Swap by swap through an antibody designed against the SPT6 S1 domain

The starting design was an antibody Fv modelled against the strands and an acidic loop of the S1 motif domain of the Arabidopsis thaliana transcription elongation factor SPT6 homolog.

Target: GRIVQASVRRLQNGRAICVLDSGLTGMLMKEDFSDDGRDIVDLADQLKEGDILTCKIKSIQKQRYQVFLICK

Starting design: VH: QVQLVQSGAEVKKPGASVKVSCKAFGYTFTKSNIHWVRQAPGQGLEWVGWIYPKSGKTKYAQKFQGRVTMTRDTSISTAYMELSRLRSDDTAVYYCARLWDRVAVRQKEVWGQGTMVTVSS VL: DIQMTQSPSSVSASVGDRVTIACRASQDVDGYVNWYQQRPGKAPQLLIYAASFLQSGVPSRFSGSGSGTDFTLTINSLQPEDFATYYCQQGYNGIRTFGGGTKLEIK

Backbone model:
Amino acid sequence: GRIVQASVRRLQNGRAICVLDSGLTGMLMKEDFSDDGRDIVDLADQLKEGDILTCKIKSIQKQRYQVFLICK
Amino acid sequence: QVQLVQSGAEVKKPGASVKVSCKAFGYTFTKSNIHWVRQAPGQGLEWVGWIYPKSGKTKYAQKFQGRVTMTRDTSISTAYMELSRLRSDDTAVYYCARLWDRVAVRQKEVWGQGTMVTVSS
Amino acid sequence: DIQMTQSPSSVSASVGDRVTIACRASQDVDGYVNWYQQRPGKAPQLLIYAASFLQSGVPSRFSGSGSGTDFTLTINSLQPEDFATYYCQQGYNGIRTFGGGTKLEIK
């Protein structure tokens, strides 16, 4: 539930692949993205490489040093 | 040079309507909400609502529901706020703004210069 | 709509003082509280976003903290240019609510 910042590294297949300050990989799925109640159809309409997101950690994949993010 | 430029000051009588414009420069107008925030003389900030220019979707503060209409014209990168049935306590400076959100952290907020709307008999 | 209760409404302090301003939300806002500075006659300027993140260009003497419903803005070592009014703002769930403001007067 903690708010973290994540830098968008890549956009692919309906998701944003991000890097957190800790070096962990963060994954943001399209369905976990909604900001200010806007309807978002395509993450690429809203995000580009290098953008910084302010999101929460939804779940952790310890074995892969990855987290899933939620920005809603 | 990202900026929001608003229309000029208005003087209105009670019961009238006012429509304030807000033209965006230097960024992709359709990607970010335009918020409207007002401030009565000597008073605090009050959020009125937002419009998402790509879809035209709006959200209004409960206080203004039924009196405010926000629109946009994407061909000229301009947002509008219309407030109807004006009363003296609507006298305020009205700002349009691109506010911080979860996906635009590196982009600075952009505020218009403000539009003074004076409602007097 | 979510209400934001800000206190105090005004404070007088001297250069070098530490000032703390409080803001309480009517419900949990998931840490999405921003702090603004407004000088007379100017549009507000963002200082702190998402409770504790410092906006670019803002001096490090400003800090924010809090979670749940209770949030604070702290100014360490107050400077003459810090004379202004400060507002908290919640940005949770697609709406924005400003607190009532705190006028900071320099003695």

Structures and binding changes alike came from a model that predicted and rated each variant's interface, not from measurement. H: and L: mark the antibody's heavy and light chains, unprefixed residues are the target's, and numbering runs sequentially along each chain.

CDR-H3 lay along the strand from Ile52 to Thr54, with H:Val103 nestled against Phe33, Leu47 and Leu53. The heavy chain also met the loop from Asp35 to Asp39, while the light chain covered Ile3, Gln5 and Lys56. Each mutant was compared with the template, meaning the best design up to that point.

L:Phe53→Tyr left predicted binding about the same, and the template stayed. This CDR-L2 ring had rested on Ile3 and Gln5. Tyrosine kept only the Gln5 contact, suggesting that packing on Ile3 from here mattered little.

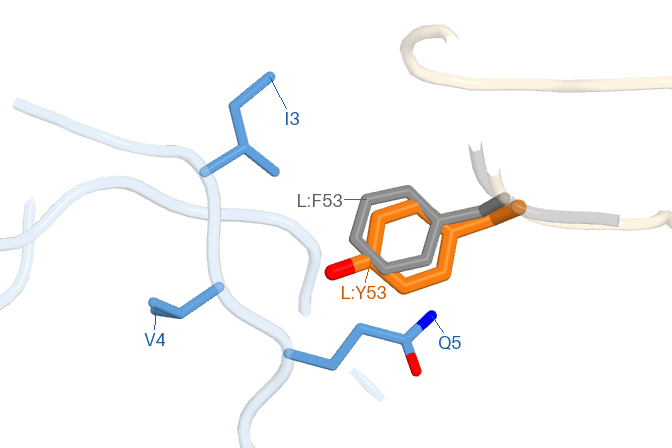
L:Phe53→Tyr beside Ile3, Val4 and Gln5, with the old side chain gray, the new one orange and target residues blue. Only one of the repeated predictions is pictured each time, with dashes for its possible hydrogen bonds; the discussion ignores those that don't recur across predictions.

H:Ala104→Phe scored level with the template and was not kept. Alanine at this CDR-H3 position only grazed Ile52, and the much larger ring did no more, although H:His35 gained a hydrogen bond to Asp36 elsewhere.

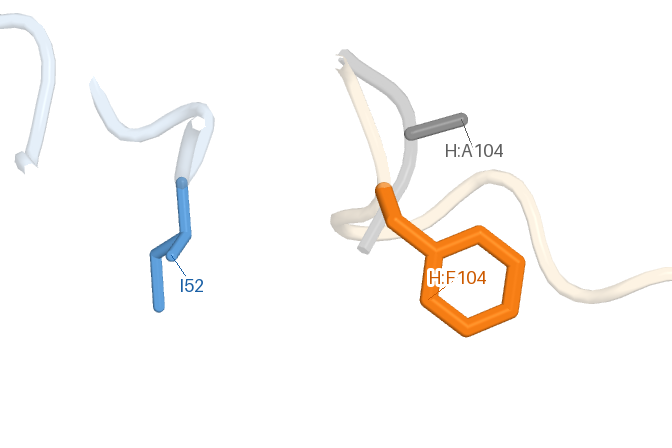
H:Ala104→Phe next to the target's Ile52.

With H:Lys57→Tyr/H:Arg102→Val/L:Tyr32→Asn/L:Gly94→Arg, computed binding went down sharply. H:Lys57 and H:Arg102 had formed salt bridges with Asp39 and Asp35, and L:Tyr32 had touched Ile3 and hydrogen-bonded to the Thr54 backbone. Removing those side chains may have been costly, but the mutant could not be placed reliably on the target.

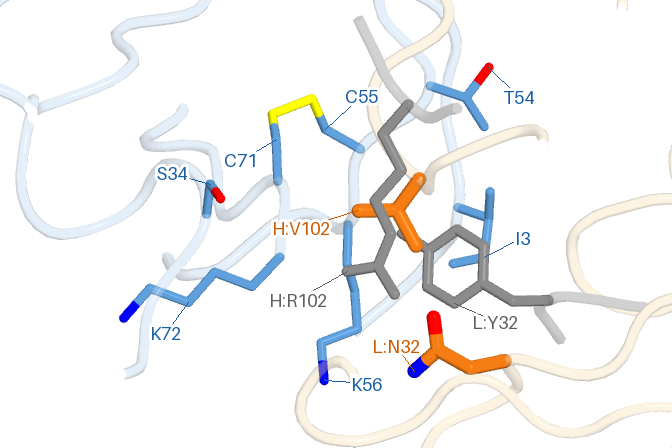
H:Arg102→Val and L:Tyr32→Asn among Ile3, Thr54, Lys56 and Cys71.

H:Tyr52→Phe/H:Arg102→Leu/H:Arg106→Leu/L:Tyr49→Arg was predicted to diminish binding greatly. It removed the hydroxyls with which H:Tyr52 and L:Tyr49 had bonded to Gln46 and Gln5, along with the charge that paired with Asp35. Its binding geometry was uncertain, and no single swap could be blamed.

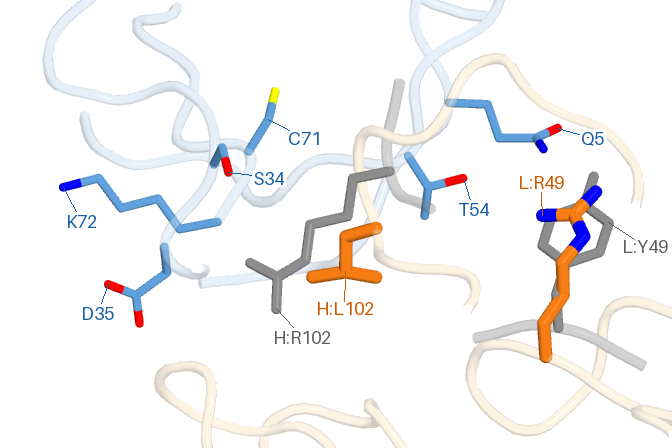
H:Arg102→Leu and L:Tyr49→Arg with Gln5, Asp35 and Thr54.

H:Lys31→Thr/H:Ser32→Tyr/H:Asn33→Glu/L:Gly94→Lys scored below the template. The original CDR-H1 residues had lain around Arg38, with H:Lys31 also against Asp45. A new glutamate near the acidic loop might have been unwelcome, though there was no dependable model of the complex to confirm it.

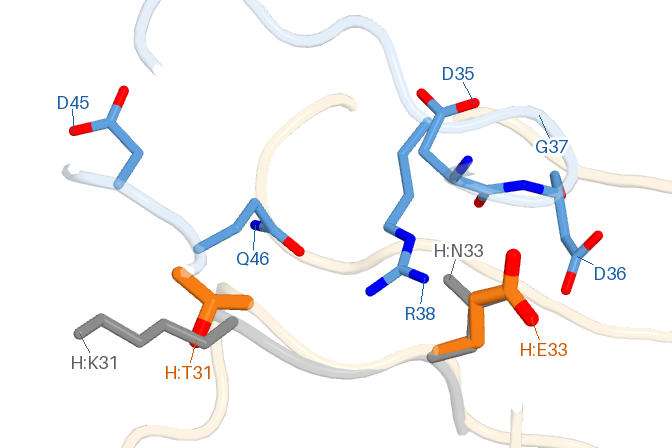
H:Lys31→Thr and H:Asn33→Glu near Asp36, Arg38 and Asp45.

H:Ser32→Asp/H:Tyr52→Trp/H:Arg102→Lys/L:Tyr49→Arg made little difference to computed binding and was set aside. H:Trp52 still leaned on Arg38 but lacked the bond to Gln46. H:Lys102 gave up the Asp35 salt bridge, kept the backbone bond to Thr54 and reached Cys71, while L:Arg49 preserved the bond to Gln5. Retaining much of the old chemistry may explain the tolerance.

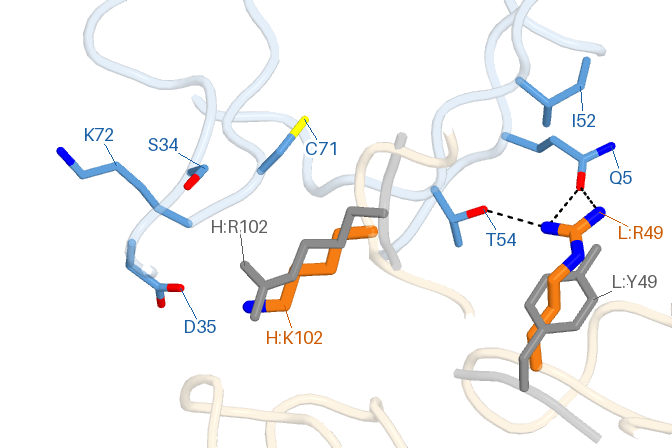
H:Arg102→Lys and L:Tyr49→Arg with Gln5, Asp35, Thr54 and Cys71.

H:Ser32→Asp/H:Val103→Ile/L:Gly31→Arg/L:Tyr49→Leu was expected to be a weaker binder. Isoleucine may have crowded the hydrophobic patch that held H:Val103, and leucine had no polar group to offer Gln5. Both ideas remained tentative, since the prediction settled on no clear arrangement.

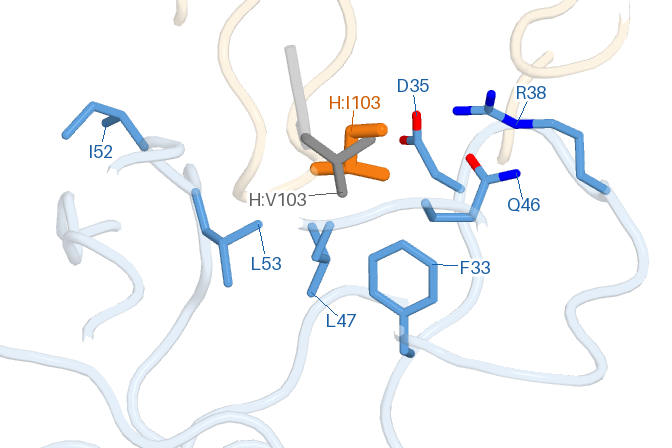
H:Val103→Ile, overlaid on the template's pose, beside Phe33, Leu47 and Leu53.

H:Val105→Thr was predicted to boost binding and became the template. Valine at this CDR-H3 position had simply rested on Ile52. Threonine, similar in shape but carrying a hydroxyl, kept that contact and added hydrogen bonds to Asp51 and the Ile52 backbone. A small polar side chain apparently suited this strand, whose backbone offered partners that valine's methyl groups could not use.

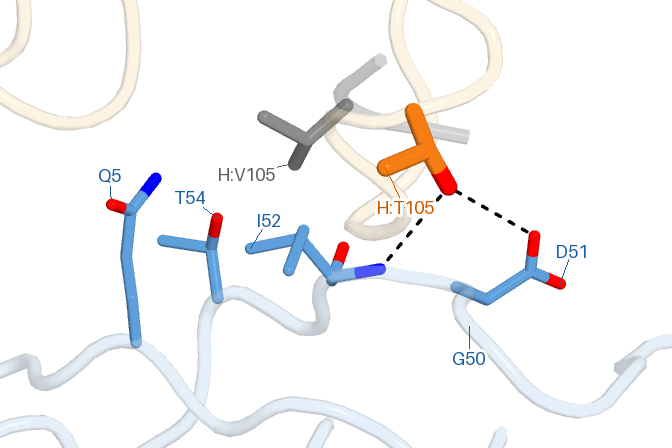
H:Val105→Thr alongside Asp51, Ile52 and Thr54.

Computed binding went up with H:Arg102→Asn/H:Arg106→His/L:Phe53→His, and all three swaps were carried forward. H:Asn102 retained the backbone bond to Thr54 and added a hydrogen bond to the Cys71 backbone. Whereas H:Arg106 had reached the Gln46 backbone, histidine lay against Asp51 and Ile52 and bonded to both. L:His53 touched only Gln5, giving up Ile3 and Thr54. A closer fit of CDR-H3 along the strand was a plausible cause, as H:Thr105 also gained a bond to Thr54.

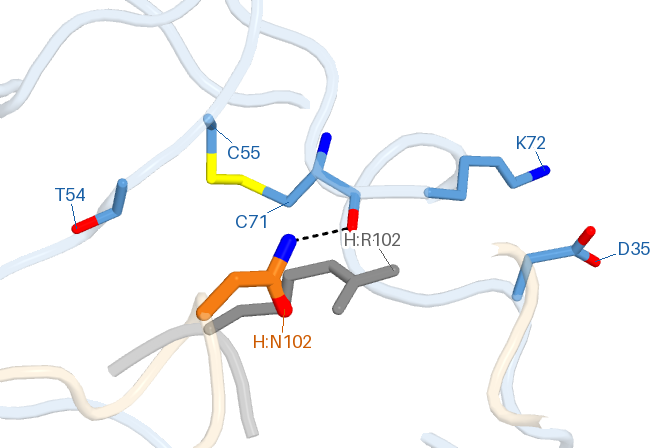
H:Arg102→Asn among Asp35, Thr54 and Cys71.

H:Asn102→Arg/H:His106→Arg/L:Asn93→Lys scored far below the new template. H:Arg102 lost the bond to Cys71, and H:Arg106 formed a salt bridge with Asp51 but sat near the like charge of Lys48. Although the backbone of L:Lys93 bonded to Asp35, L:Tyr32 let go of Ile3 and Thr54, which may have outweighed that gain.

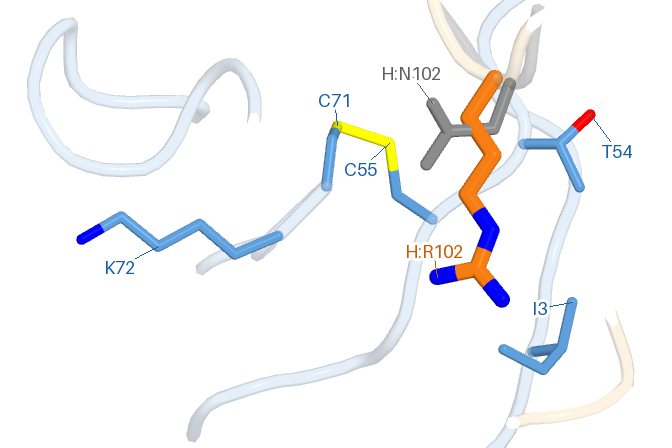
H:Asn102→Arg with Ile3, Thr54 and Cys71.

H:Asn102→Arg/H:His106→Arg/L:Gly91→Asn/L:Asn93→Lys scored above the template and replaced it. It differed from the previous mutant only by L:Gly91→Asn, so that CDR-L3 swap accounted for the turnaround in this background. Yet glycine had made no steady target contact, and asparagine merely brushed Asp35. The effect was probably indirect, perhaps through the shape of neighbouring loops: H:Arg102 now paired with Asp35, H:Arg106 rested on Ile52, L:Tyr32 held its contacts, and the backbones of L:Lys93 and L:Gly94 bonded to Asp35.

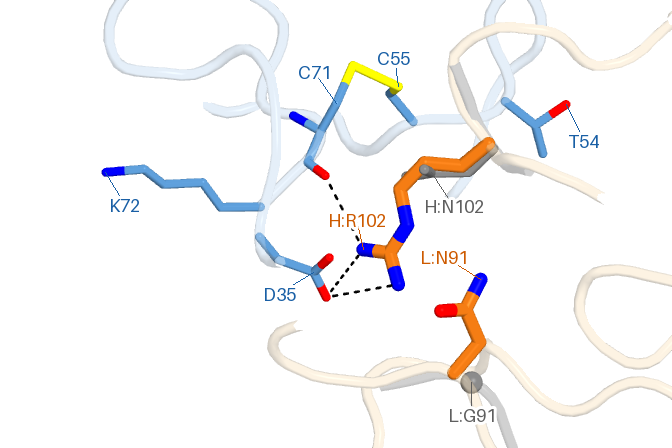
H:Asn102→Arg and L:Gly91→Asn with Asp35, Thr54 and Cys71.

H:Lys54→His/H:Trp100→Tyr/H:Thr105→Glu/L:Lys93→Asn was expected to be a much weaker binder. H:Trp100 had covered Thr54, and H:Thr105 had been hydrogen-bonded to Ile52 and Thr54. A longer, negative glutamate near Asp51 could have disrupted that fit, but the mutant's placement was too doubtful to tell.

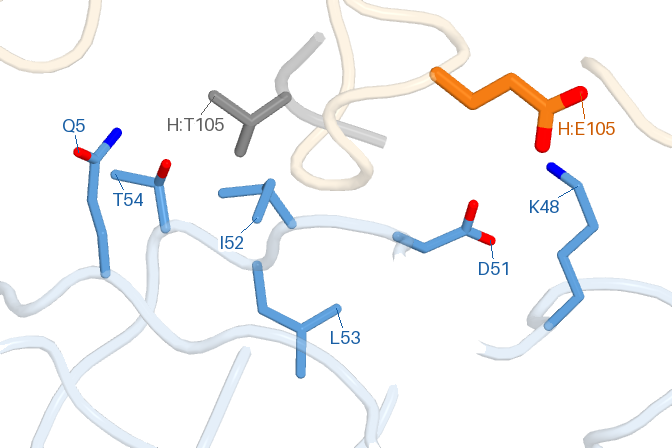
H:Thr105→Glu, superimposed on the template's pose, beside Asp51, Ile52 and Thr54.

With H:Lys31→Ser, computed binding went down. The CDR-H1 lysine had lain against Gln46 and bonded to it through its backbone, despite the nearby charge of Lys48. Serine hardly reached Arg38, Asp45 or Gln46, suggesting that lysine's length provided useful packing. L:Gly94 also lost its bond to the Asp35 backbone.

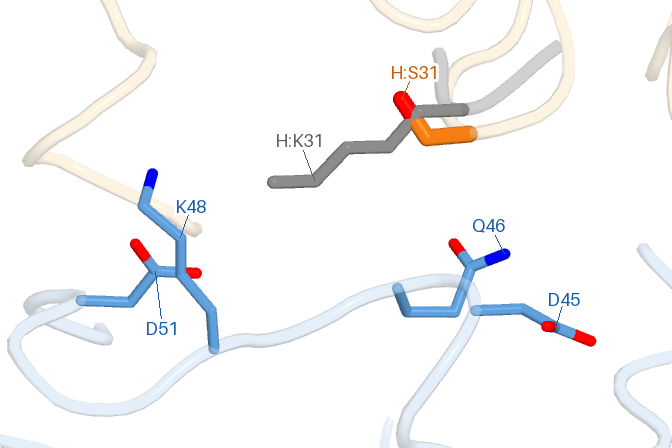
H:Lys31→Ser near Asp45, Gln46 and Lys48.

H:Ser55→Thr/H:Val103→Ile/L:Lys93→Thr/L:Gly94→Pro was predicted to diminish binding severely. H:Thr55 lost serine's bond to Asp39, and H:Ile103 kept Phe33 and Leu53 but not Cys71. Both CDR-L3 positions lost their backbone bonds to Asp35. Proline, which has no amide hydrogen to donate, sat against Asp36 and Gly37 instead. Any of these losses could have contributed.

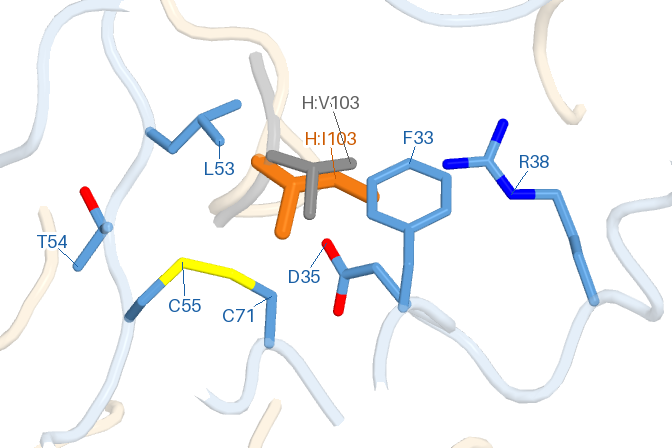
H:Val103→Ile among Phe33, Leu53 and Cys71.

H:Lys31→Tyr/H:Lys57→Arg/H:Thr105→Lys scored far below the template. H:Arg57 and H:Lys105 formed salt bridges with Asp39 and Asp51, but threonine's hydrogen bonds to Ile52 and Thr54 vanished, and H:Tyr31 only skimmed Gln46. The new charge pairs seemed a poor trade for that close fit.

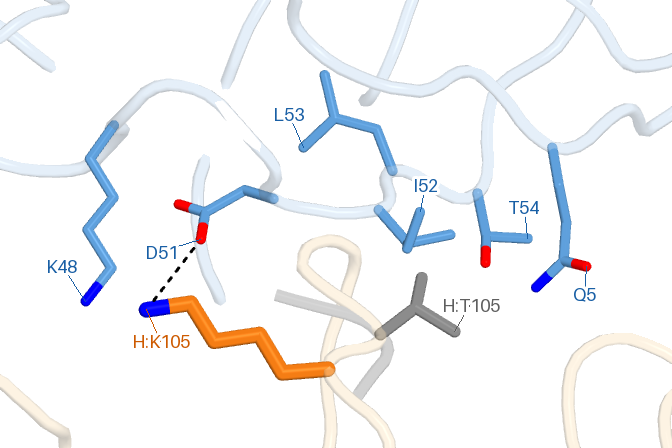
H:Thr105→Lys beside Asp51, Ile52 and Thr54.

After H:Lys57→Thr, predicted binding was essentially unchanged, and the template kept its lysine. That CDR-H2 residue had touched Gly37 and bonded to its backbone, while threonine made only glancing contact with Gly37 and Asp39. The interaction therefore looked dispensable.

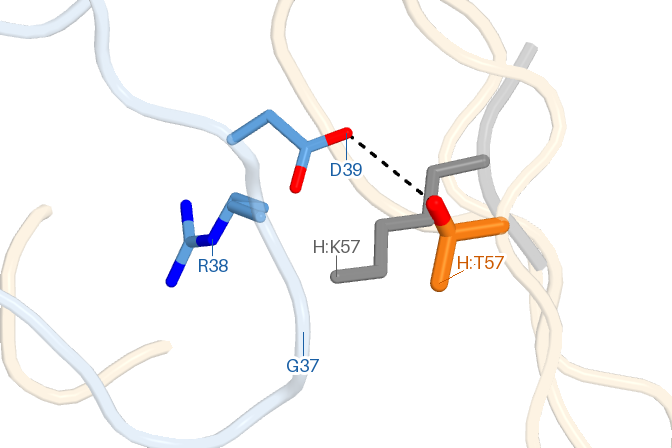
H:Lys57→Thr next to Gly37, Arg38 and Asp39.

Computed binding went down steeply for H:Lys31→Asn/H:Lys57→Tyr/H:Trp100→Gln/H:Asp101→Glu. The original residues had engaged Gln46, Gly37, Thr54 and Arg38, respectively. Losing the tryptophan ring or lengthening the acid that paired with Arg38 might have unsettled CDR-H3, but no trustworthy structure emerged to show it.

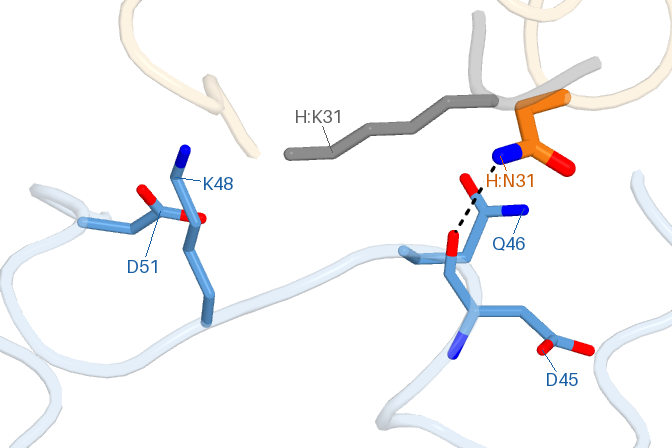
H:Lys31→Asn with Asp45, Gln46 and Lys48.

L:Tyr32→Arg was expected to give a far weaker binder. The CDR-L1 tyrosine had packed against Ile3 and hydrogen-bonded to the Thr54 backbone. Arginine turned instead to Asp35 and the Lys72 backbone, and the heavy chain lost packing on Gln46 and Gly37. A ring tipped with a hydroxyl appeared to serve this spot much better than a flexible positive charge.

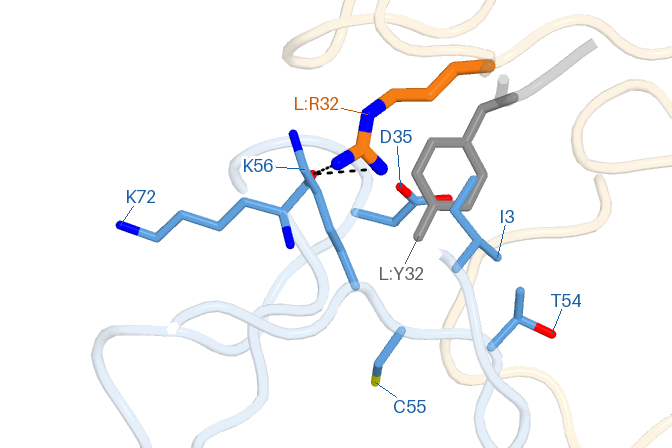
L:Tyr32→Arg among Ile3, Asp35, Thr54 and Lys72.

The best design overall was the last template, which differed from the start by H:Val105→Thr/L:Phe53→His/L:Gly91→Asn/L:Asn93→Lys. It was predicted to be a far stronger binder than the starting design, with moderate confidence in the modelled interface.

Final design: VH: QVQLVQSGAEVKKPGASVKVSCKAFGYTFTKSNIHWVRQAPGQGLEWVGWIYPKSGKTKYAQKFQGRVTMTRDTSISTAYMELSRLRSDDTAVYYCARLWDRVATRQKEVWGQGTMVTVSS VL: DIQMTQSPSSVSASVGDRVTIACRASQDVDGYVNWYQQRPGKAPQLLIYAASHLQSGVPSRFSGSGSGTDFTLTINSLQPEDFATYYCQQNYKGIRTFGGGTKLEIK

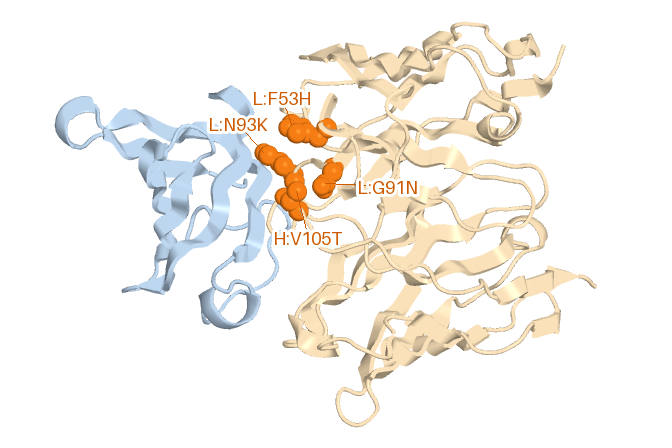
The whole final complex, with the target pale blue, the binder pale orange and side chains that differ from the start as orange spheres.

Taken together, the predictions favored a binder that laid CDR-H3 closely along the strand from Ile52 to Thr54. That meant a small hydroxyl-bearing residue at H:Thr105 and a compact hydrophobe at H:Val103 against Phe33, Leu53 and Cys71, supported by H:Trp100 on Thr54 and H:Asp101 paired with Arg38. H:102 kept its backbone bond to Thr54 as arginine, lysine or asparagine. Around this core, the preferred features were L:Tyr32 spanning Ile3 and Thr54, the long H:Lys31 against Gln46, and a CDR-L3 backbone able to bond to Asp35, with L:Asn91 apparently helping indirectly. H:57, H:104 and L:53 each tolerated a single swap.

The predictions argued most directly against arginine at L:32 and serine at H:31. Long charged residues at H:105, aliphatic ones at H:102, isoleucine at H:103 and replacements for H:Trp100 or L:Gly94 also looked best avoided, though they were only tried alongside other swaps. Despite the target's acidic loop, new salt bridges did not ensure better computed binding, and snug packing with hydrogen bonds to the backbone was the more dependable guide.